# An antibody Fv at a histidine-bearing loop

Let's begin with a histidine. It sat beside a proline in a loop of our target, a translation initiation inhibitor from Pseudomonadota, and its ring offered both a flat face for packing and nitrogens for hydrogen bonding. The binder was an antibody Fv. Every structure and binding outcome here was estimated by computation, and none was measured.

The target sequence: MADTIPVDLPQLAQPFSWATRAAGLMFTGHGPVDASGAIAGDTMTEQARITLDNLAKAVAAAGATMDDVAQVLVYLSDVKAMPDFDAEYRRHFRAPYPNRTCVGVQGFAHPAMRVELVAYVALPAERA

The starting Fv: VH: QVQLVQSGAEVKKPGASVKVSCKAFGYKYTNLLTHWVRQAPGQGLEWVGWILLSDGRTNYAQKFQGRVTMTRDTSISTAYMELSRLRSDDTAVYYCAREDGIDQPLAIWGQGTMVTVSS VL: DIQMTQSPSSVSASVGDRVTIACRASESVSDALNWYQQRPGKAPQLLIYAASFLQSGVPSRFSGSGSGTDFTLTINSLQPEDFATYYCQQYLNWKLTFGGGTKLEIK

I'll mark antibody residues H: for heavy chain or L: for light chain, and leave target residues unprefixed. Numbering is sequential along each chain rather than by an antibody scheme.

In the starting model, H:Glu99 hydrogen-bonded to our histidine, His110, while H:Leu33, H:Ile102 and L:Trp94 lay against it. CDR-H1 ran along Ile39 to Asp42, and CDR-H3 reached Ala13 and Gln14. Each variant was built on, and compared with, the best design so far, which I'll call the incumbent.

## The loop at Ala13 and Gln14

Binding was evaluated for H:p.Asp103Ser, which was predicted neither to help nor to hurt. In CDR-H3, aspartate had rested on Ala13 and hydrogen-bonded to its backbone and to Gln14. Serine kept only the Gln14 bond, and L:Phe53 also left Ala13, suggesting that these Ala13 contacts were dispensable here. The start remained the incumbent.

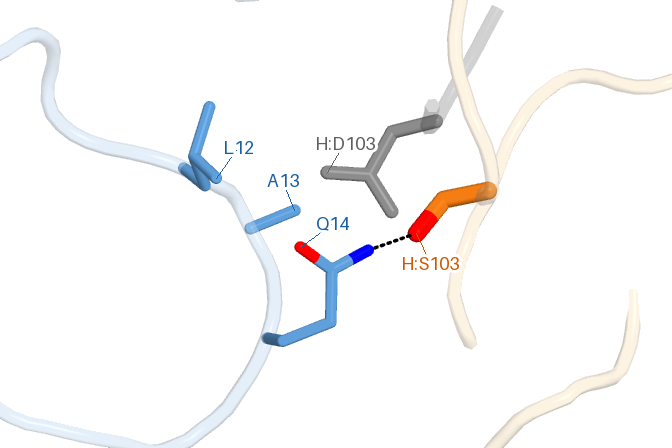
H:p.Asp103Ser is shown with the old side chain gray, the new one orange, and target residues Leu12, Ala13 and Gln14 blue. Each close-up shows one of several predicted models, with close polar atoms joined by dashes; the discussion ignores those that don't recur across predictions.

H:p.Leu52Phe/H:p.Asp103Phe was a large predicted loss for binding. The CDR-H2 leucine had touched Ala112, and the aspartate Ala13 and Gln14, but the variant could not be placed reliably. The rings may have been too bulky, though I can't assign that to either position.

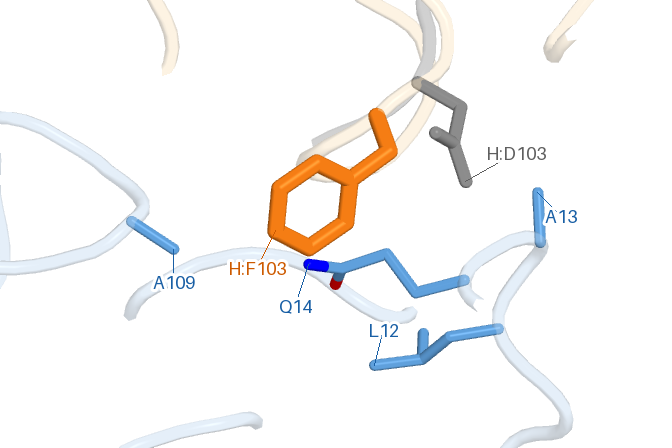
H:p.Asp103Phe is shown with Leu12, Ala13, Gln14 and Ala109.

Our next entry, H:p.Glu99Pro/H:p.Asp103Leu, was a steep regression from the incumbent in modelled binding. No dependable structure emerged. Both CDR-H3 mutations removed hydrogen-bonding side chains, one facing His110 and the other Ala13 and Gln14, and proline may also have distorted the loop.

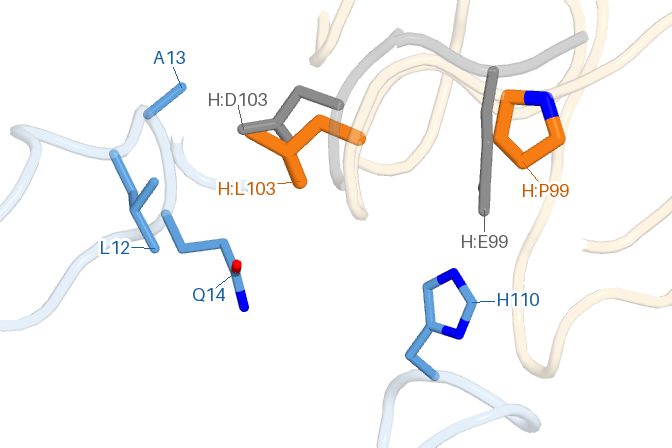
H:p.Glu99Pro/H:p.Asp103Leu is shown with Leu12, Ala13, Gln14 and His110.

Binding was evaluated for H:p.Gly101Val/H:p.Asp103Asn, which left the prediction about level. Glycine had grazed Gly37 and Ala38, and valine merely brushed Ser36. Asparagine held no lasting contact, while H:Asn31 picked up packing against Ile39 and Ala112. Again the aspartate's bonds seemed replaceable, but neither mutation was kept.

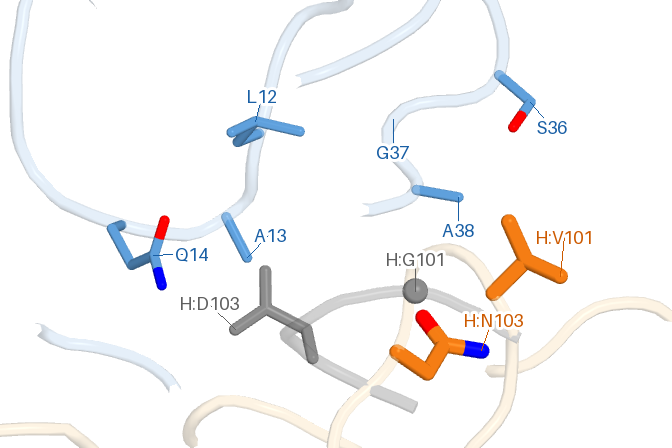
H:p.Gly101Val/H:p.Asp103Asn is shown with Leu12 to Gln14 and Ser36 to Ala38.

## Around Pro111

H:p.Arg57Ile/H:p.Asp103Ser was a loss for computed binding. The CDR-H2 arginine had donated a hydrogen bond to the Pro111 backbone, which an isoleucine side chain cannot do. Since the serine alone had been neutral, suspicion fell on the isoleucine or the combination, but the model was too uncertain to show new contacts.

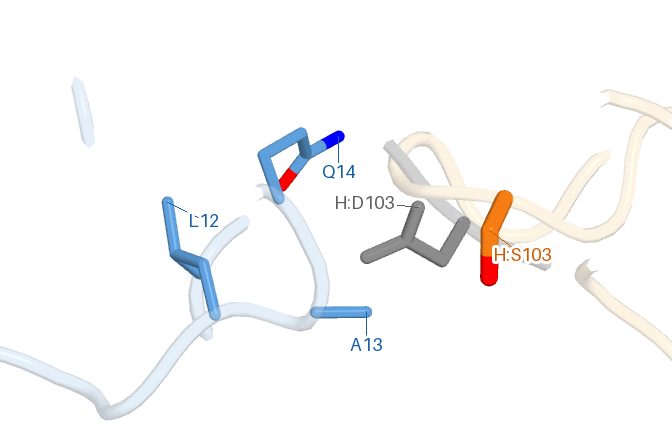
H:p.Asp103Ser is shown beside Leu12, Ala13 and Gln14.

Against the target, H:p.Leu33Asn/H:p.Arg57Leu was predicted to fall far below the incumbent. Its placement was unresolved, so we have only the old contacts to reason from. A polar amide replaced the CDR-H1 leucine covering His110 and Pro111, and the arginine bonded to Pro111 went too. Either could have mattered, and the starting design stayed.

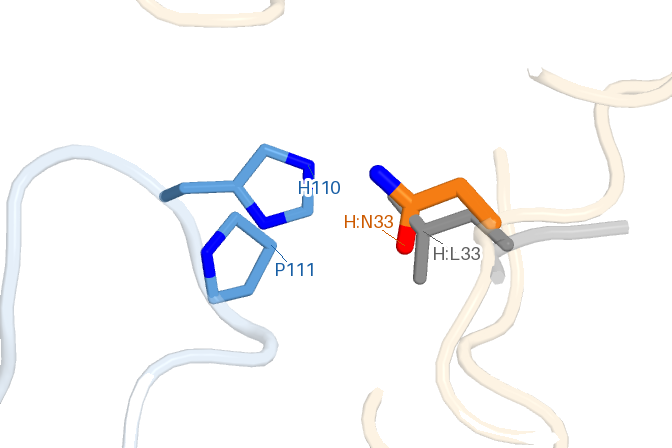
H:p.Leu33Asn is shown with His110 and Pro111.

## The Gly37 to Asp42 stretch and its surroundings

Binding was evaluated for H:p.Thr30Asn/H:p.Gly101Arg, which was predicted to help. Asparagine kept threonine's backbone bond to Asp42 but lost the side-chain one. Where glycine had hardly reached the target, arginine lay on Gly37 and hydrogen-bonded to the Gln11 backbone. Next door, H:Ile102 left Gln14, met Ala38 and formed a backbone-to-backbone bond with Gly37. The contacts pointed toward the arginine, but neither mutation was tested alone. Both entered the incumbent.

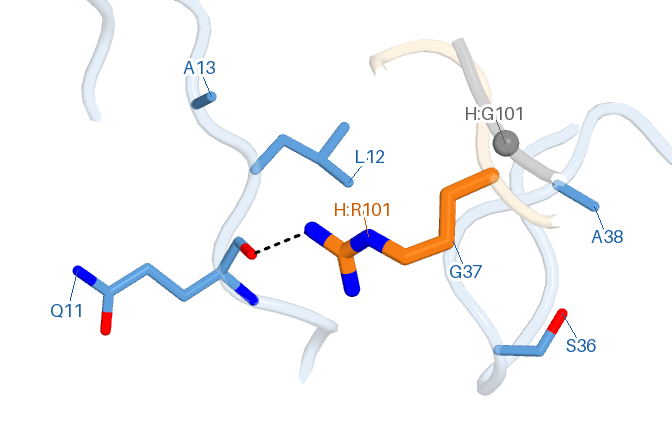
H:p.Gly101Arg is shown with Gln11 to Ala13 and Ser36 to Ala38.

H:p.Asn30Arg was binding-neutral in the prediction. A salt bridge to Asp42 replaced the backbone bond, and H:Tyr29 lost its packing against that aspartate. The charge pair perhaps only repaid what it displaced, and asparagine stayed.

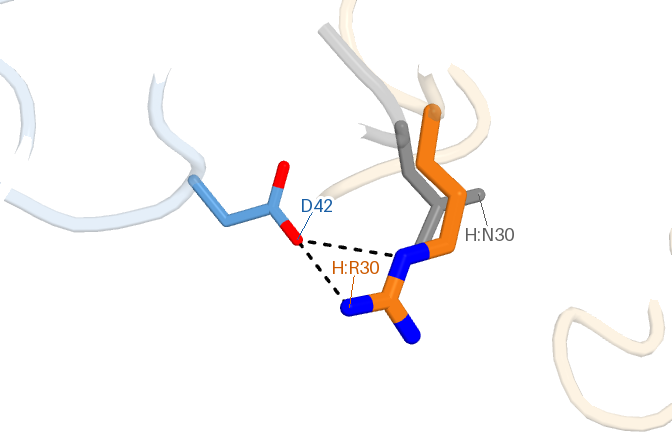
H:p.Asn30Arg is shown with Asp42.

The entry H:p.Arg57Ile/L:p.Tyr91Lys brought essentially no change from the incumbent in expected binding. Isoleucine gave up the Pro111 bond, while lysine in CDR-L3 only skimmed Gln14, as tyrosine had. A new salt bridge from H:Asp55 to Arg114 may have compensated. The arginine thus appeared replaceable in this setting, though the pair was not carried forward.

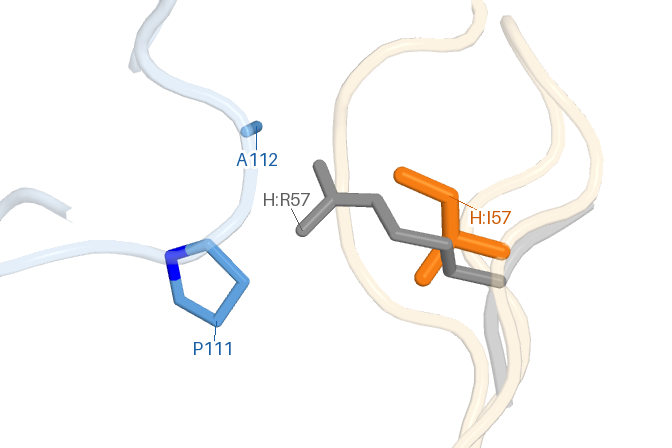
H:p.Arg57Ile is shown with Pro111 and Ala112.

Binding was evaluated for H:p.Asn31Ser, which helped, according to the prediction. In the incumbent, this CDR-H1 asparagine had touched Ile39 and Ala112 and bonded to the Gly41 backbone. Serine nestled against Ile39 and Ala40, hydrogen-bonded to the Ile39 backbone, and used its own backbone to bond to Asp42. H:Ser54 also met Asp42. A smaller polar side chain probably let the loops fit more closely, and this variant became the incumbent.

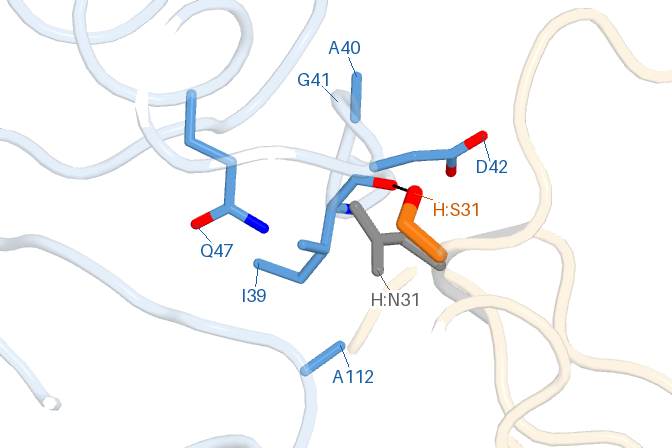
H:p.Asn31Ser is shown with Ile39 to Asp42, Gln47 and Ala112.

H:p.Tyr29Lys/H:p.Asp103Ile was a predicted loss for binding. Tyrosine had spread across Ala40, Gly41 and Asp42, whereas lysine made a salt bridge with Asp34 and a hydrogen bond to Ser36. Isoleucine touched Ala13 and Gln14 without aspartate's bond to the Ala13 backbone. H:Asn30 and H:Ser31 also traded their backbone bonds to Asp42 for other contacts. Attractive new interactions apparently did not make up for the old arrangement.

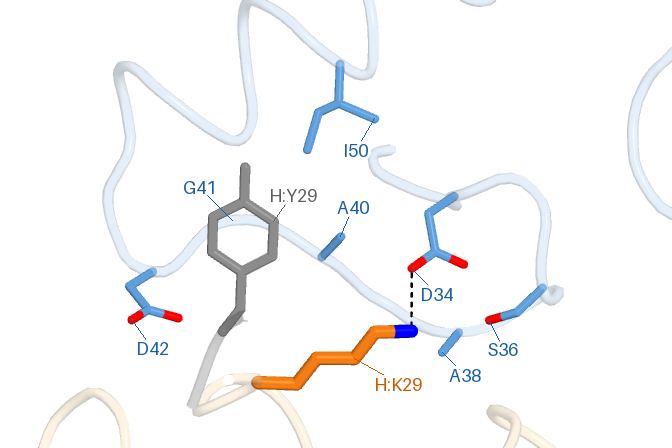
H:p.Tyr29Lys is shown with Asp34, Ser36 and Ala40 to Asp42.

With H:p.Arg101Lys/L:p.Phe53Asn, computed binding regressed from the incumbent. Lysine still lay on Gly37 but lacked arginine's bonds to the Gln11 and Ser36 backbones. In CDR-L2, asparagine scarcely reached Ala13, which phenylalanine had covered, and L:Tyr49 lost Ala13 too. The cost may have come from losing the branched guanidinium group, the aromatic packing, or both.

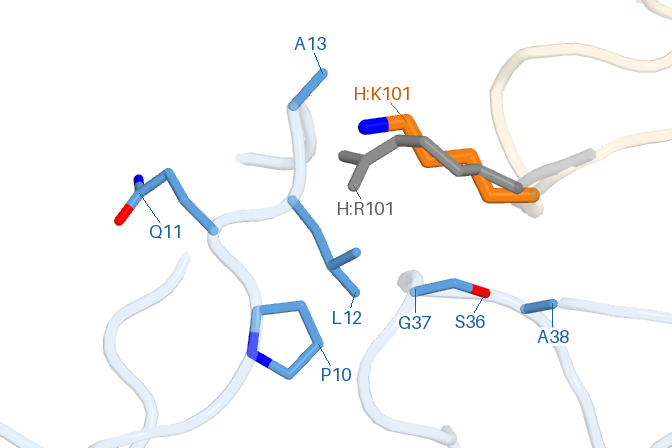
H:p.Arg101Lys is shown with Pro10 to Ala13 and Ser36 to Ala38.

Binding was evaluated for H:p.Ser31Arg/H:p.Asp103Tyr, which was predicted to hurt badly. There was no trustworthy complex to inspect. Arginine may have overfilled serine's place beside Ile39 and Ala40, though tyrosine also added bulk where aspartate had met Ala13. The incumbent kept its serine and aspartate.

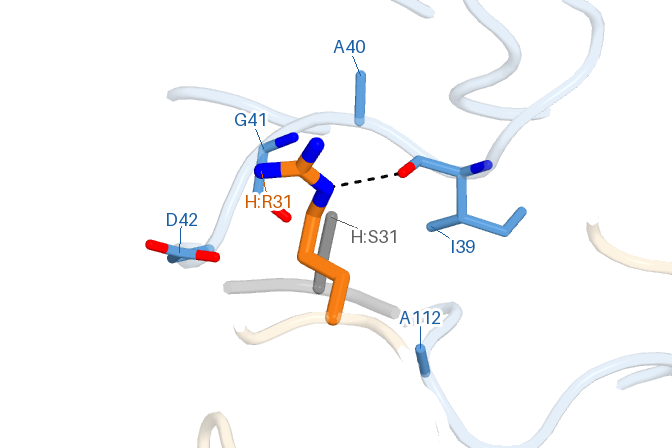
H:p.Ser31Arg is shown with Ile39 to Asp42 and Ala112.

## At His110

H:p.Glu99Pro, this time alone, was a loss for modelled binding. Glutamate had both touched His110 and hydrogen-bonded to it, while proline made no stable contact. H:Ser31 also slipped off Ala40, and H:Ile102 off Ala38. The missing histidine bond or a constrained backbone seemed the likely cause, and the mutation was dropped.

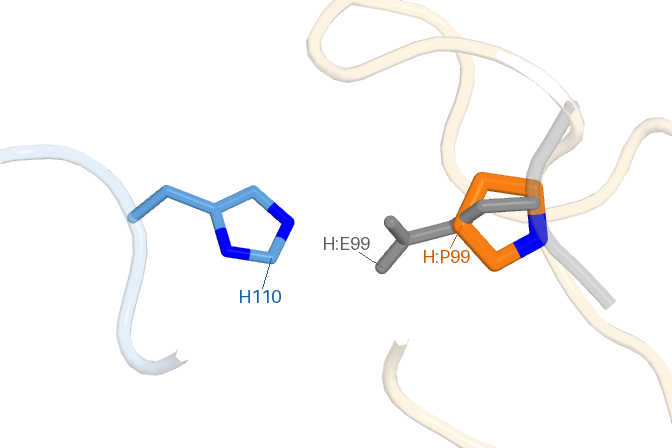
H:p.Glu99Pro is shown with His110.

The entry H:p.Leu32Tyr/H:p.Glu99Asp improved on the incumbent in predicted binding. The shorter acid gave up packing against His110 but kept the hydrogen bond. Tyrosine only grazed Ala112, as leucine had Ala38 and Ile39. Nearby, H:Tyr27 gained hydrogen bonds to Asp34 and the Ile39 backbone, and H:Asn30 gained one to Asp42. The Ala40 and Ala38 contacts lost with proline vanished here too, so they probably did not explain that earlier result. CDR-H1 may have settled more favorably, but the credit belonged to the pair, and both were kept.

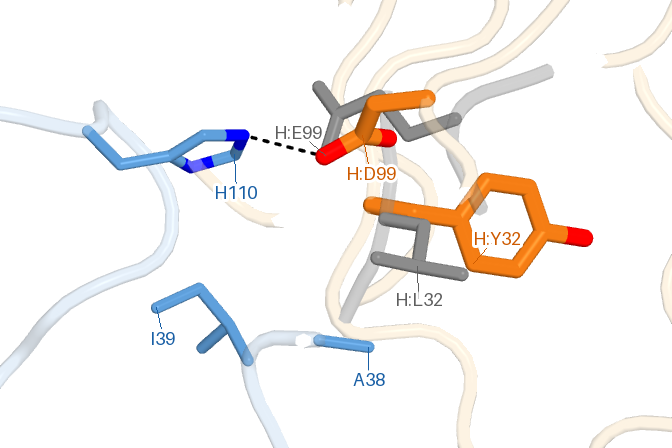
H:p.Leu32Tyr/H:p.Glu99Asp is shown with Ala38, Ile39 and His110.

## The interface as a whole

That variant was the overall best, with predicted binding far better than the start. It carried H:p.Thr30Asn/H:p.Asn31Ser/H:p.Leu32Tyr/H:p.Glu99Asp/H:p.Gly101Arg and an unchanged light chain.

Its sequence: VH: QVQLVQSGAEVKKPGASVKVSCKAFGYKYNSYLTHWVRQAPGQGLEWVGWILLSDGRTNYAQKFQGRVTMTRDTSISTAYMELSRLRSDDTAVYYCARDDRIDQPLAIWGQGTMVTVSS VL: DIQMTQSPSSVSASVGDRVTIACRASESVSDALNWYQQRPGKAPQLLIYAASFLQSGVPSRFSGSGSGTDFTLTINSLQPEDFATYYCQQYLNWKLTFGGGTKLEIK

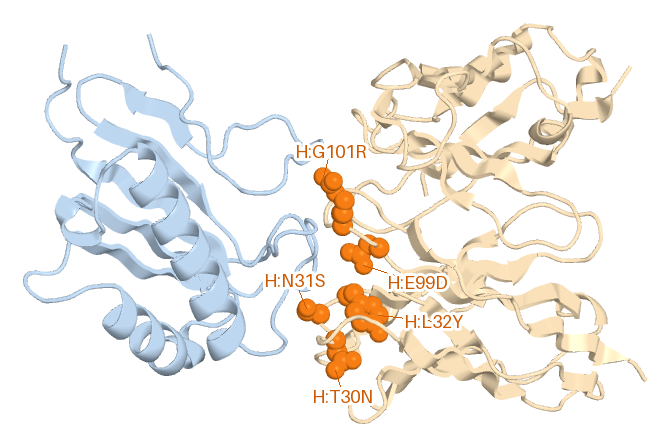
The whole final complex is shown with the target pale blue, the binder pale orange, and side chains that differ from the start as orange spheres.

So what did this target want? At His110, the predictions favored an acidic hydrogen-bond partner, with H:Asp99 faring best in company with H:Tyr32. Around it, H:Leu33, H:Trp50, H:Leu52, H:Ile102 and L:Trp94 supplied nonpolar cover for His110, Pro111 and Ala112, although none was mutated on its own.

Elsewhere, they favored side chains suited to exposed loop backbone: small, polar H:Ser31 at Ile39, and the long hydrogen-bond donor H:Arg101 at Gln11, which arrived with H:Asn30. Aromatic rings completed the surface, with H:Tyr27 at Ala38, H:Tyr29 across Ala40 to Asp42, and L:Tyr49 and L:Phe53 at Ala13. H:Asp103 tolerated small polar replacements, and H:Arg57 seemed to depend on context.

The predictions disfavored proline at H:99 and, always in paired mutations, arginine at H:31, asparagine at H:33, phenylalanine at H:52, and large hydrophobic or aromatic residues at H:103. No variant that added a salt bridge improved predicted binding. Those that did improve it all kept the bond to His110 and made new hydrogen bonds to the target's backbone.